Mutational analysis of a minibinder against a Bacteroidota HPt domain-containing protein

Target, an HPt domain-containing protein from Bacteroidota (possibly a single domain of it): MDDKNNLIDLTYLNEISDGSNELIHDLIHLFFVQIPEYQAALNDLHDKKDWFNLGRMAHKAKAAILMVGMQELAQELKKLEENAKEEKNIHEYKEIIVKFVRDSNAAIKELQEIKNKL

Starting binder, 89 residues: GMTEEEIDALVAKLAEIERDIEAKIARRIEDYENAPDKGTPEAIAKLEEGIENDYDVMGWAMESQTKDSLRKAGYTEAQVQAILRILFN

Here is the predicted structure of the unmutated complex.
């Protein structure tokens, strides 16, 4: 199985929607709108060394990622959030941000394919 | 600004998100109460992490929905951010 086809898990989304296609469409729409903003904000805040706001943005990104079942990425974003709060392990932040951008872009593509079939 | 109809629609969407995620939390608690490993540190940690994640998703969904609705209603980005700070601190 191609790794690109295994990034998202819609179990959580399906469960909270209770079979409502309208809620699923709404939450997927919100994901499409918010993720590019998180990508830009994480990179900008990292460039500015604004660790406090970087951690707050990582928290928001983590929540969106949890909704689409990307548990490994959510764990990395949790590390970023917690470490940025205490300004620990700063040299690791960029790697997590790069992984977030790559994997969330792939998630958007997978969700677009799923939305087209709904 | 938002009309009364637009406000009512937003409130309805937020209520749906809250109700559905609170139902998920309730099911998670019920599953814990019926689990053979109830009371163990591992089972308690799993329950607490799950509930924390559920609230994180709820907060994200409610804030994101409010932001989207305010933008569609024509508020400026500065106005949207000010309103979100009041509502979601």
């Amino acid at each position: 199985m191609d790794d690109k086809n295994n990034l998202i898990d819609l179990t959580y989304l399906n469960e909270i929607s209770d079979g409502s296609n309208e809620l699923i469409h709404d939450l997927i729409h919100l994901f499409f709108v918010q993720i590019p903003e998180y990508q830009a904000a994480l990179n900008d805040l990292h460039d500015k060394k604004d660790w406090f706001n970087l951690g707050r943005m990582a928290h928001k990104a983590k929540a969106a990622i949890l909704m689409v079942g990307m548990q490994e990425l959510a764990q990395e974003l949790k590390k970023l959030e917690e470490n940025a709060k205490e300004e620990k392990n700063i040299h690791e932040y960029k790697e997590i941000i790069v992984k977030f951008v790559r994997d969330s872009n792939a998630a958007i593509k997978e969700l677009q394919e799923i939305k087209n079939k709904l | 600004g938002m009309t009364e109809e637009e406000i009512d629609a937003l409130v309805a969407k937020l209520a749906e998100i809250e109700r559905d995620i609170e139902a998920k939390i309730a099911r998670r608690i019920e599953d814990y109460e019926n689990a053979p490993d109830k009371g163990t540190p591992e089972a308690i940690a799993k329950l607490e992490e799950g509930i924390e994640n559920d609230y994180d998703v709820m907060g994200w969904a409610m804030e994101s929905q409010t932001k989207d609705s305010l933008r569609k209603a024509g508020y400026t980005e500065a106005q949207v951010q000010a309103i979100l700070r009041i509502l979601f601190n």

The site was mostly helical. Binder helix 1 lay against target E15, I16, L23 and D26. Binder helix 2 covered a largely nonpolar surface formed by target Y12, L30, F31, Y38, A63, A64, L66 and M67, and made polar contacts with target H29, Q34, E37, K60 and K62. All structures and binding effects came from computation rather than experiment. Each variant was built on and compared with the baseline, meaning the best design up to that point.

1. S64->T added a methyl group to a helix 2 serine that rested against target L30 and Q34. The variant was predicted to be a weaker binder than the baseline. T64 kept the Q34 contact but lost L30, suggesting that a branched side chain fitted this spot less well.

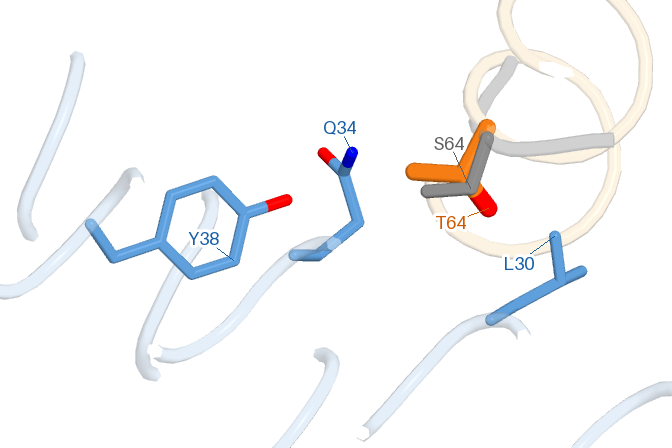
Binder S64->T near target L30, Q34 and Y38, with the old side chain gray, the new one orange and target residues blue. The close-ups each come from a single predicted structure, whose polar contacts are dashed; a bond that most other predictions lack is treated as absent in the text.

2. A23->K replaced a helix 1 alanine that had no consistent contact with the target. Modelled binding was about as strong as in the baseline. K23 formed a salt bridge with D18 in a target loop, apparently with little net benefit in this design, and the mutation was not kept.

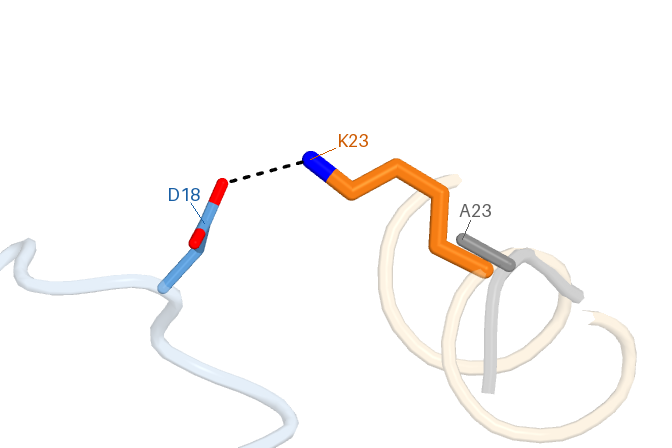
Binder A23->K beside target D18.

3. D68->Y removed a helix 2 aspartate that hydrogen-bonded to target H29 and touched L30. The variant was expected to bind less avidly. Y68 lay against H29 without the hydrogen bond or the L30 contact, and binder I21 lost contact with target I16. The ring may have been too bulky here.

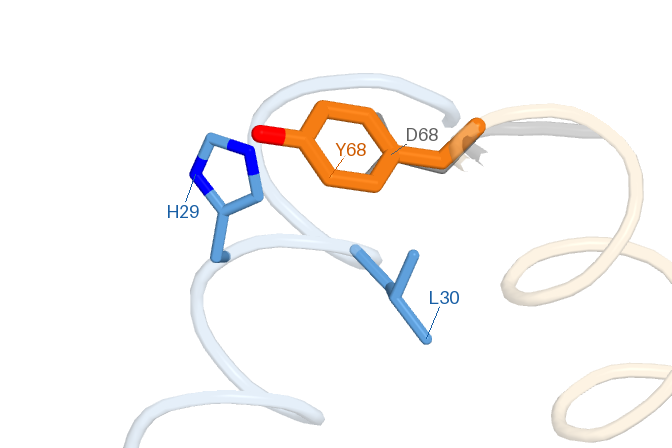
Binder D68->Y with target H29 and L30.

4. E16->R, E22->M and A73->G were introduced together. Binder E16, in helix 1, touched target L23, whereas binder E22 and A73 had no stable target partners. The computed verdict was greatly improved binding, and all three mutations entered the baseline. R16 retained L23 and formed a salt bridge with target E22, while binder W60 gained contact with target Q34. M22 and G73 stayed out of the interface. Reversing a negative charge near an acidic part of the target was a plausible cause, although no variant isolated it.

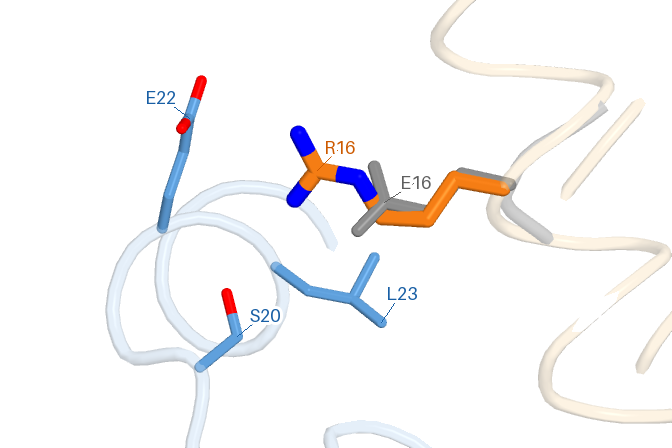
Binder E16->R with target S20, E22 and L23.

5. A35->S altered a binder loop residue that made no lasting target contact. Predicted affinity went down. S35 also stayed clear of the target, but two contacts disappeared elsewhere: binder D20 with target L23, and binder K67 with target Q34. The contacts did not reveal how the loop caused this.

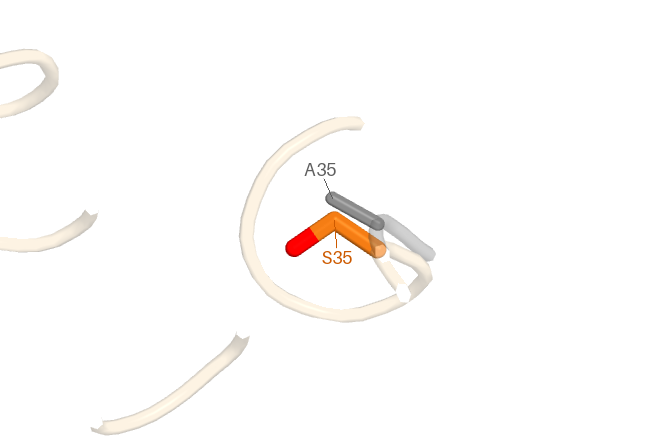
Binder A35->S, with no target residue close enough to draw.

6. I21->W, V57->W and N89->D were combined. Binder I21 sat against target I16, V57 against target Y12, L66 and M67, and the terminal N89 grazed target R56. The variant was predicted to be a much weaker binder. It adopted a different pose, in which neither tryptophan held a target contact and D89 made a backbone hydrogen bond with target H59. The large rings probably could not fit where the smaller aliphatic groups had been, but the individual effects were not separated.

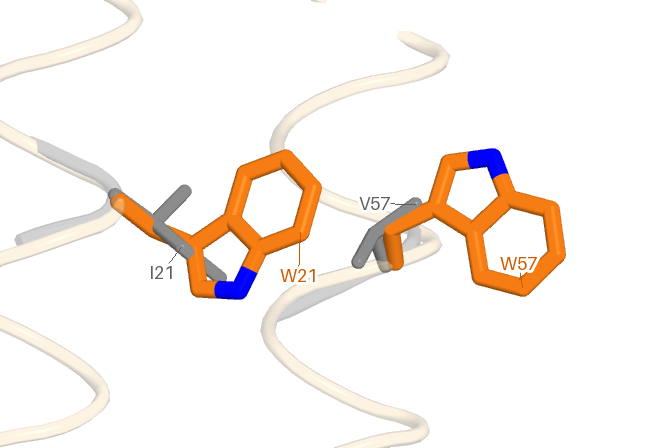
Binder V57->W and I21->W, with the old binder overlaid on the new pose and no target residue close enough to draw.

7. W60->M, S64->V and K72->L all fell in helix 2. Binder W60 contacted target L30, F31, Q34, Y38, A63, A64 and M67 and hydrogen-bonded to Y38; S64 touched target L30 and Q34, and K72 brushed target H29. Modelled binding was weaker than in the baseline. M60 reached only L30, Y38, A63 and A64, V64 added target V33, and L72 had no regular partner. Binder D56 gained contacts with target H59 and A63, but the salt bridges to target K60 and K62 were lost. Methionine may have replaced the indole ring only in part, though the other mutations could have contributed.

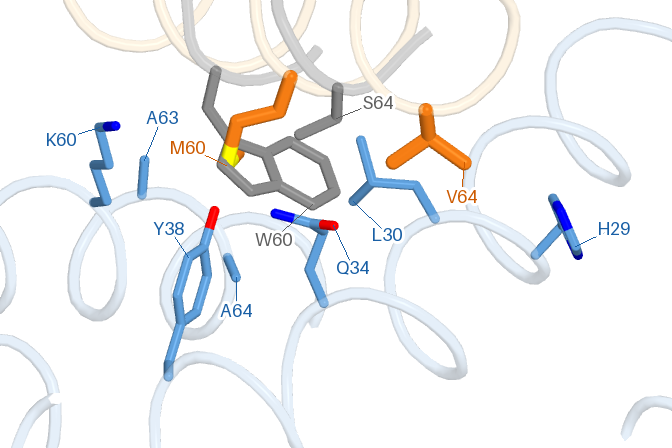
Binder W60->M and S64->V with target residues including L30, Q34, Y38, A63 and A64.

8. W60->N, made alone, put a small polar side chain in place of the tryptophan that spanned target L30, Y38, M67 and their neighbours. The variant was expected to bind far less avidly. No reliable bound arrangement emerged. Asparagine can form hydrogen bonds, but presumably lacked the reach and nonpolar surface needed to cover this patch.

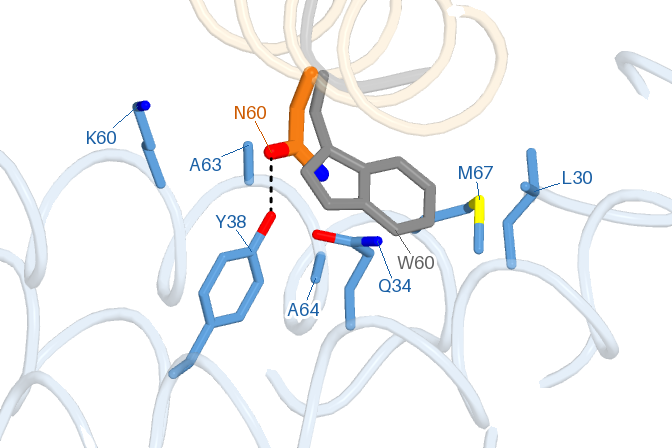
Binder W60->N with target residues including L30, Y38, A63 and M67.

9. R71->Q neutralized a helix 2 arginine that formed a salt bridge with target E37. The computed verdict was reduced binding. Q71 made no sustained target contact, and binder K67 lost its hydrogen bond and packing with target Q34. The long, positive side chain appeared to support this group of polar interactions.

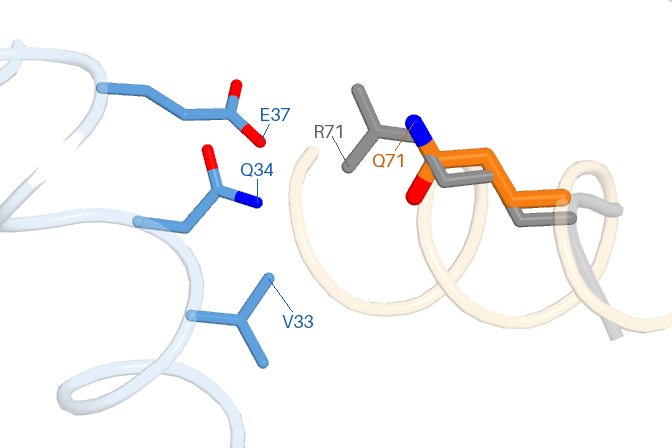
Binder R71->Q with target V33, Q34 and E37.

10. W60->V kept the position hydrophobic while removing the ring that covered the target's nonpolar patch and hydrogen-bonded to Y38. Predicted affinity fell sharply. V60 touched only target K60 and A63. Contacts shifted along both helices, with new hydrogen bonds to target H59 and Q34 but lost packing for binder D20, K24 and D54. Hydrophobicity without the size and shape of tryptophan seemed insufficient.

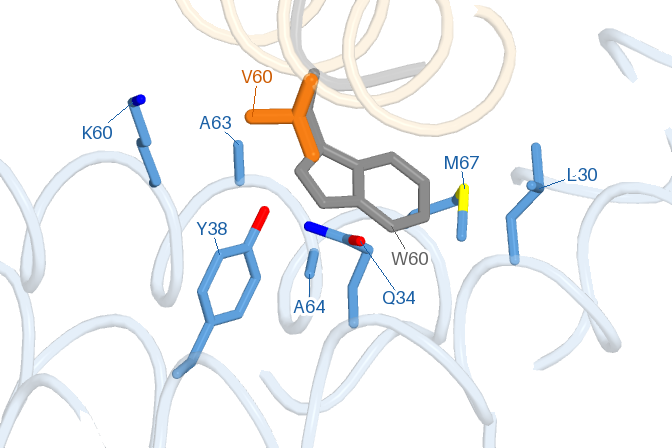
Binder W60->V with target residues including L30, Y38, K60 and A63.

11. K24->F, K67->W and D68->A replaced three charged residues. Binder K24 touched target Y12 and I16 and paired with E15; K67 hydrogen-bonded to target Q34 and paired with E37; D68 engaged target H29 and L30. The variant was predicted to be about as effective a binder as the baseline, and was not adopted. F24 lay against E15 and I16, W67 lay along target V33, Q34 and E37, and A68 scarcely reached L30. Binder R71 also lost its salt bridge. Aromatic packing may have offset the missing polar interactions.

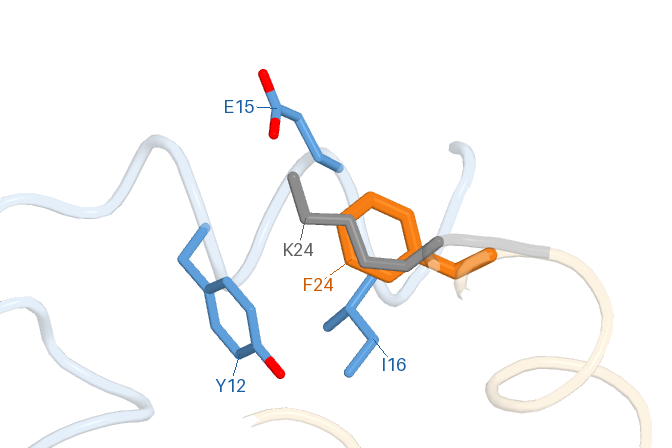
Binder K24->F with target Y12, E15 and I16.

12. R16->Q, D56->H and D68->G were made together. Binder R16 paired with target E22 and touched L23, D56 paired with target K62, and D68 contacted target H29 and L30. Modelled binding was much weaker than in the baseline. H56 hydrogen-bonded to target H59 and packed against H59, K62 and A63, but Q16 only skimmed L23 and G68 lost contact. Both the missing salt bridges and the low helix propensity of glycine could have contributed.

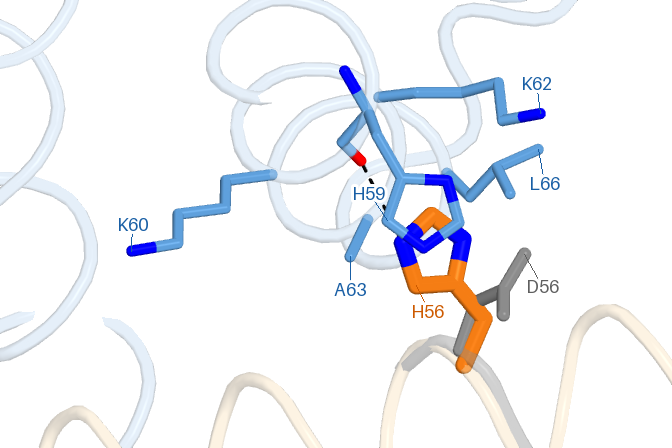
Binder D56->H with target H59, K60, K62, A63 and L66.

13. S64->T was repeated on the baseline from variant 4, where the serine still touched target L30 and Q34. The variant was again expected to bind less avidly. This time T64 kept both contacts, while binder D20 and K67 lost their packing against target L23 and Q34, respectively. The two results suggested that branching here disturbed the fit, although the affected contacts differed.

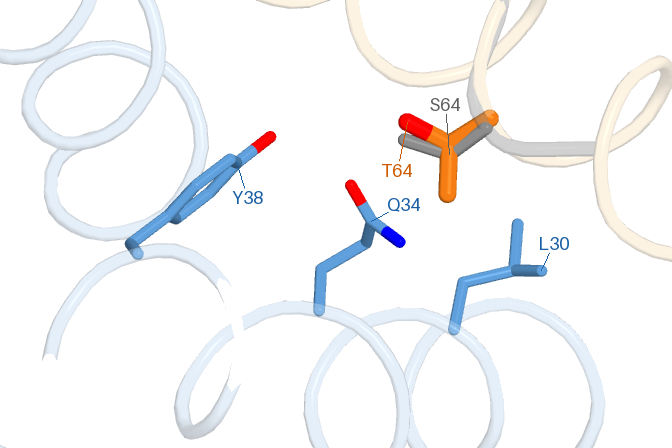
Binder S64->T with target L30, Q34 and Y38.

14. W60->A, Q65->I and K67->Q altered helix 2, where W60 covered the target's nonpolar patch, Q65 touched target L30, and K67 engaged target Q34 and E37. The computed verdict was greatly reduced binding. A60 made only glancing contact with target A63. I65 reached target L27 as well as L30, and Q67 kept the Q34 hydrogen bond without the E37 salt bridge. Given the single mutations at position 60, loss of the tryptophan was the likeliest cause.

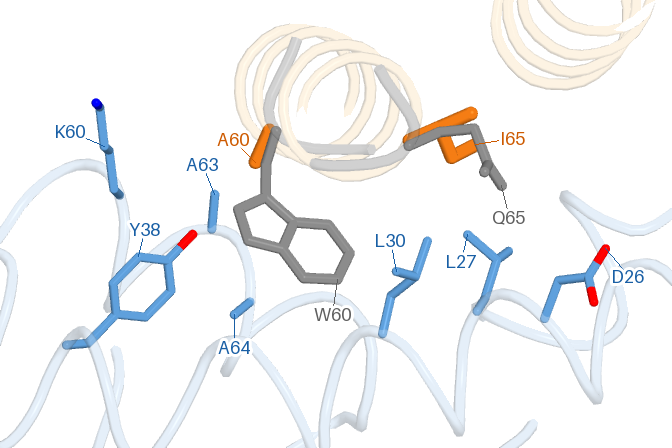
Binder W60->A and Q65->I with target residues including L27, L30, Y38 and A63.

15. I21->A shortened the helix 1 isoleucine that rested on target I16. Predicted affinity dropped steeply, and the binder could not be placed on the target with confidence. This small hydrophobic contact may have anchored helix 1, or the isoleucine may have supported the binder's own fold.

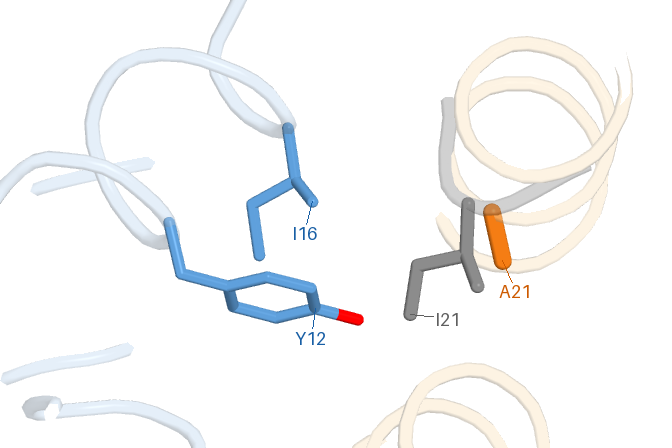
Binder I21->A with target Y12 and I16.

16. K13->H, R16->Y and V57->Q involved both helices. Binder K13 and R16 formed salt bridges with target D26 and E22, respectively, and V57 sat among target Y12, L66 and M67. The variant was predicted to be a far weaker binder. Its pose changed, and none of the new residues maintained a target contact. Losing charge pairing and placing an amide against a nonpolar surface were both plausible causes that could not be distinguished.

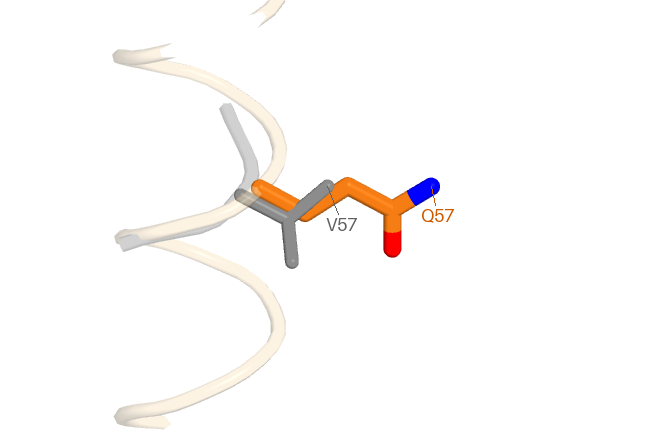
Binder V57->Q, with the old binder overlaid on the new pose and no target residue close enough to draw.

17. A23->K was repeated on the baseline from variant 4, where the alanine still lacked a regular target contact. Modelled binding was stronger than in the baseline, and the mutation was carried forward. K23 formed a salt bridge with target D18. Because the same bridge had brought no clear gain in variant 2, its value seemed to depend on the surrounding sequence in a way the contacts did not explain.

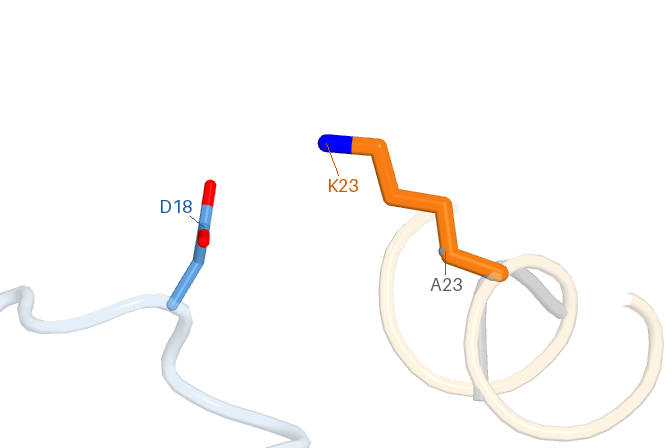
Binder A23->K beside target D18.

18. D20->N neutralized a helix 1 aspartate that touched target L23. The variant was expected to bind more avidly and became the baseline. N20 packed against target I16 and hydrogen-bonded to its backbone, while binder K24 lost its I16 contact. Unlike a carboxylate, the amide can donate a hydrogen bond, and removing a negative charge near target D18 may also have helped.

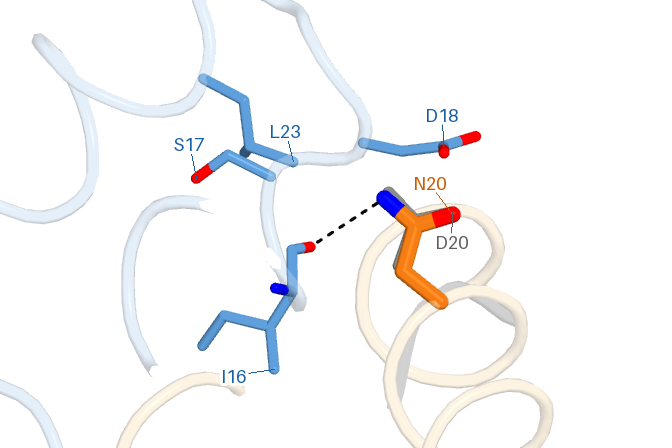
Binder D20->N with target I16, S17, D18 and L23.

The best design overall was variant 18, carrying E16->R, D20->N, E22->M, A23->K and A73->G. It was predicted to bind far better than the starting design, and its interface was modelled with confidence. In this complex, binder R16 still touched target L23 but hydrogen-bonded to target S20 instead of pairing with target E22.

Final binder: GMTEEEIDALVAKLARIERNIMKKIARRIEDYENAPDKGTPEAIAKLEEGIENDYDVMGWAMESQTKDSLRKGGYTEAQVQAILRILFN

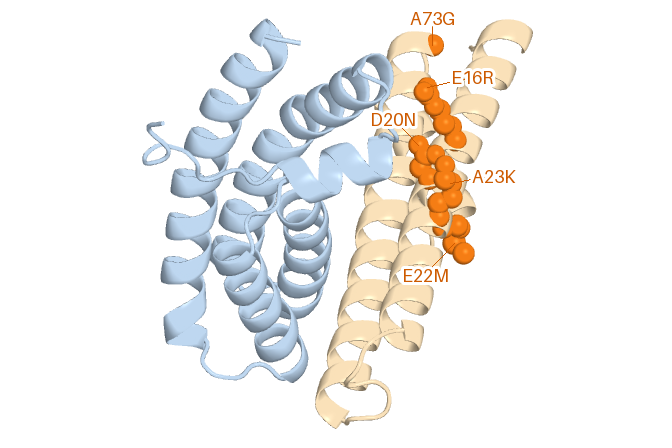
The whole final complex, with the target pale blue, the binder pale orange and side chains that differ from the start shown as orange spheres.

Against this target, the predictions favored closely fitted hydrophobic side chains. The clearest requirements were tryptophan at binder position 60, covering the target surface around L30, Y38 and M67, and isoleucine at 21, against target I16. A compact valine at 57 appeared to suit target Y12, L66 and M67, although it was changed only in combinations. Serine was preferred to threonine at 64.

Around these residues, the predictions favored complementary polar groups. Helix 1 fared best with K13, R16 and K23 facing the acidic target stretch from D18 to D26, and with neutral N20 bonding to the backbone of target I16; of these, only K23 and N20 were tested individually. On helix 2, single mutations supported keeping R71 opposite target E37 and D68 opposite target H29, though one combination gave up both interactions at no clear cost. Binder D56 and E63 complemented target K62 and K60. The changes to avoid, by these predictions, were smaller side chains at 21 or 60, threonine at 64, tyrosine at 68, and combinations that put large rings at 21 and 57 or removed the positive charge at 16 along with other salt bridges.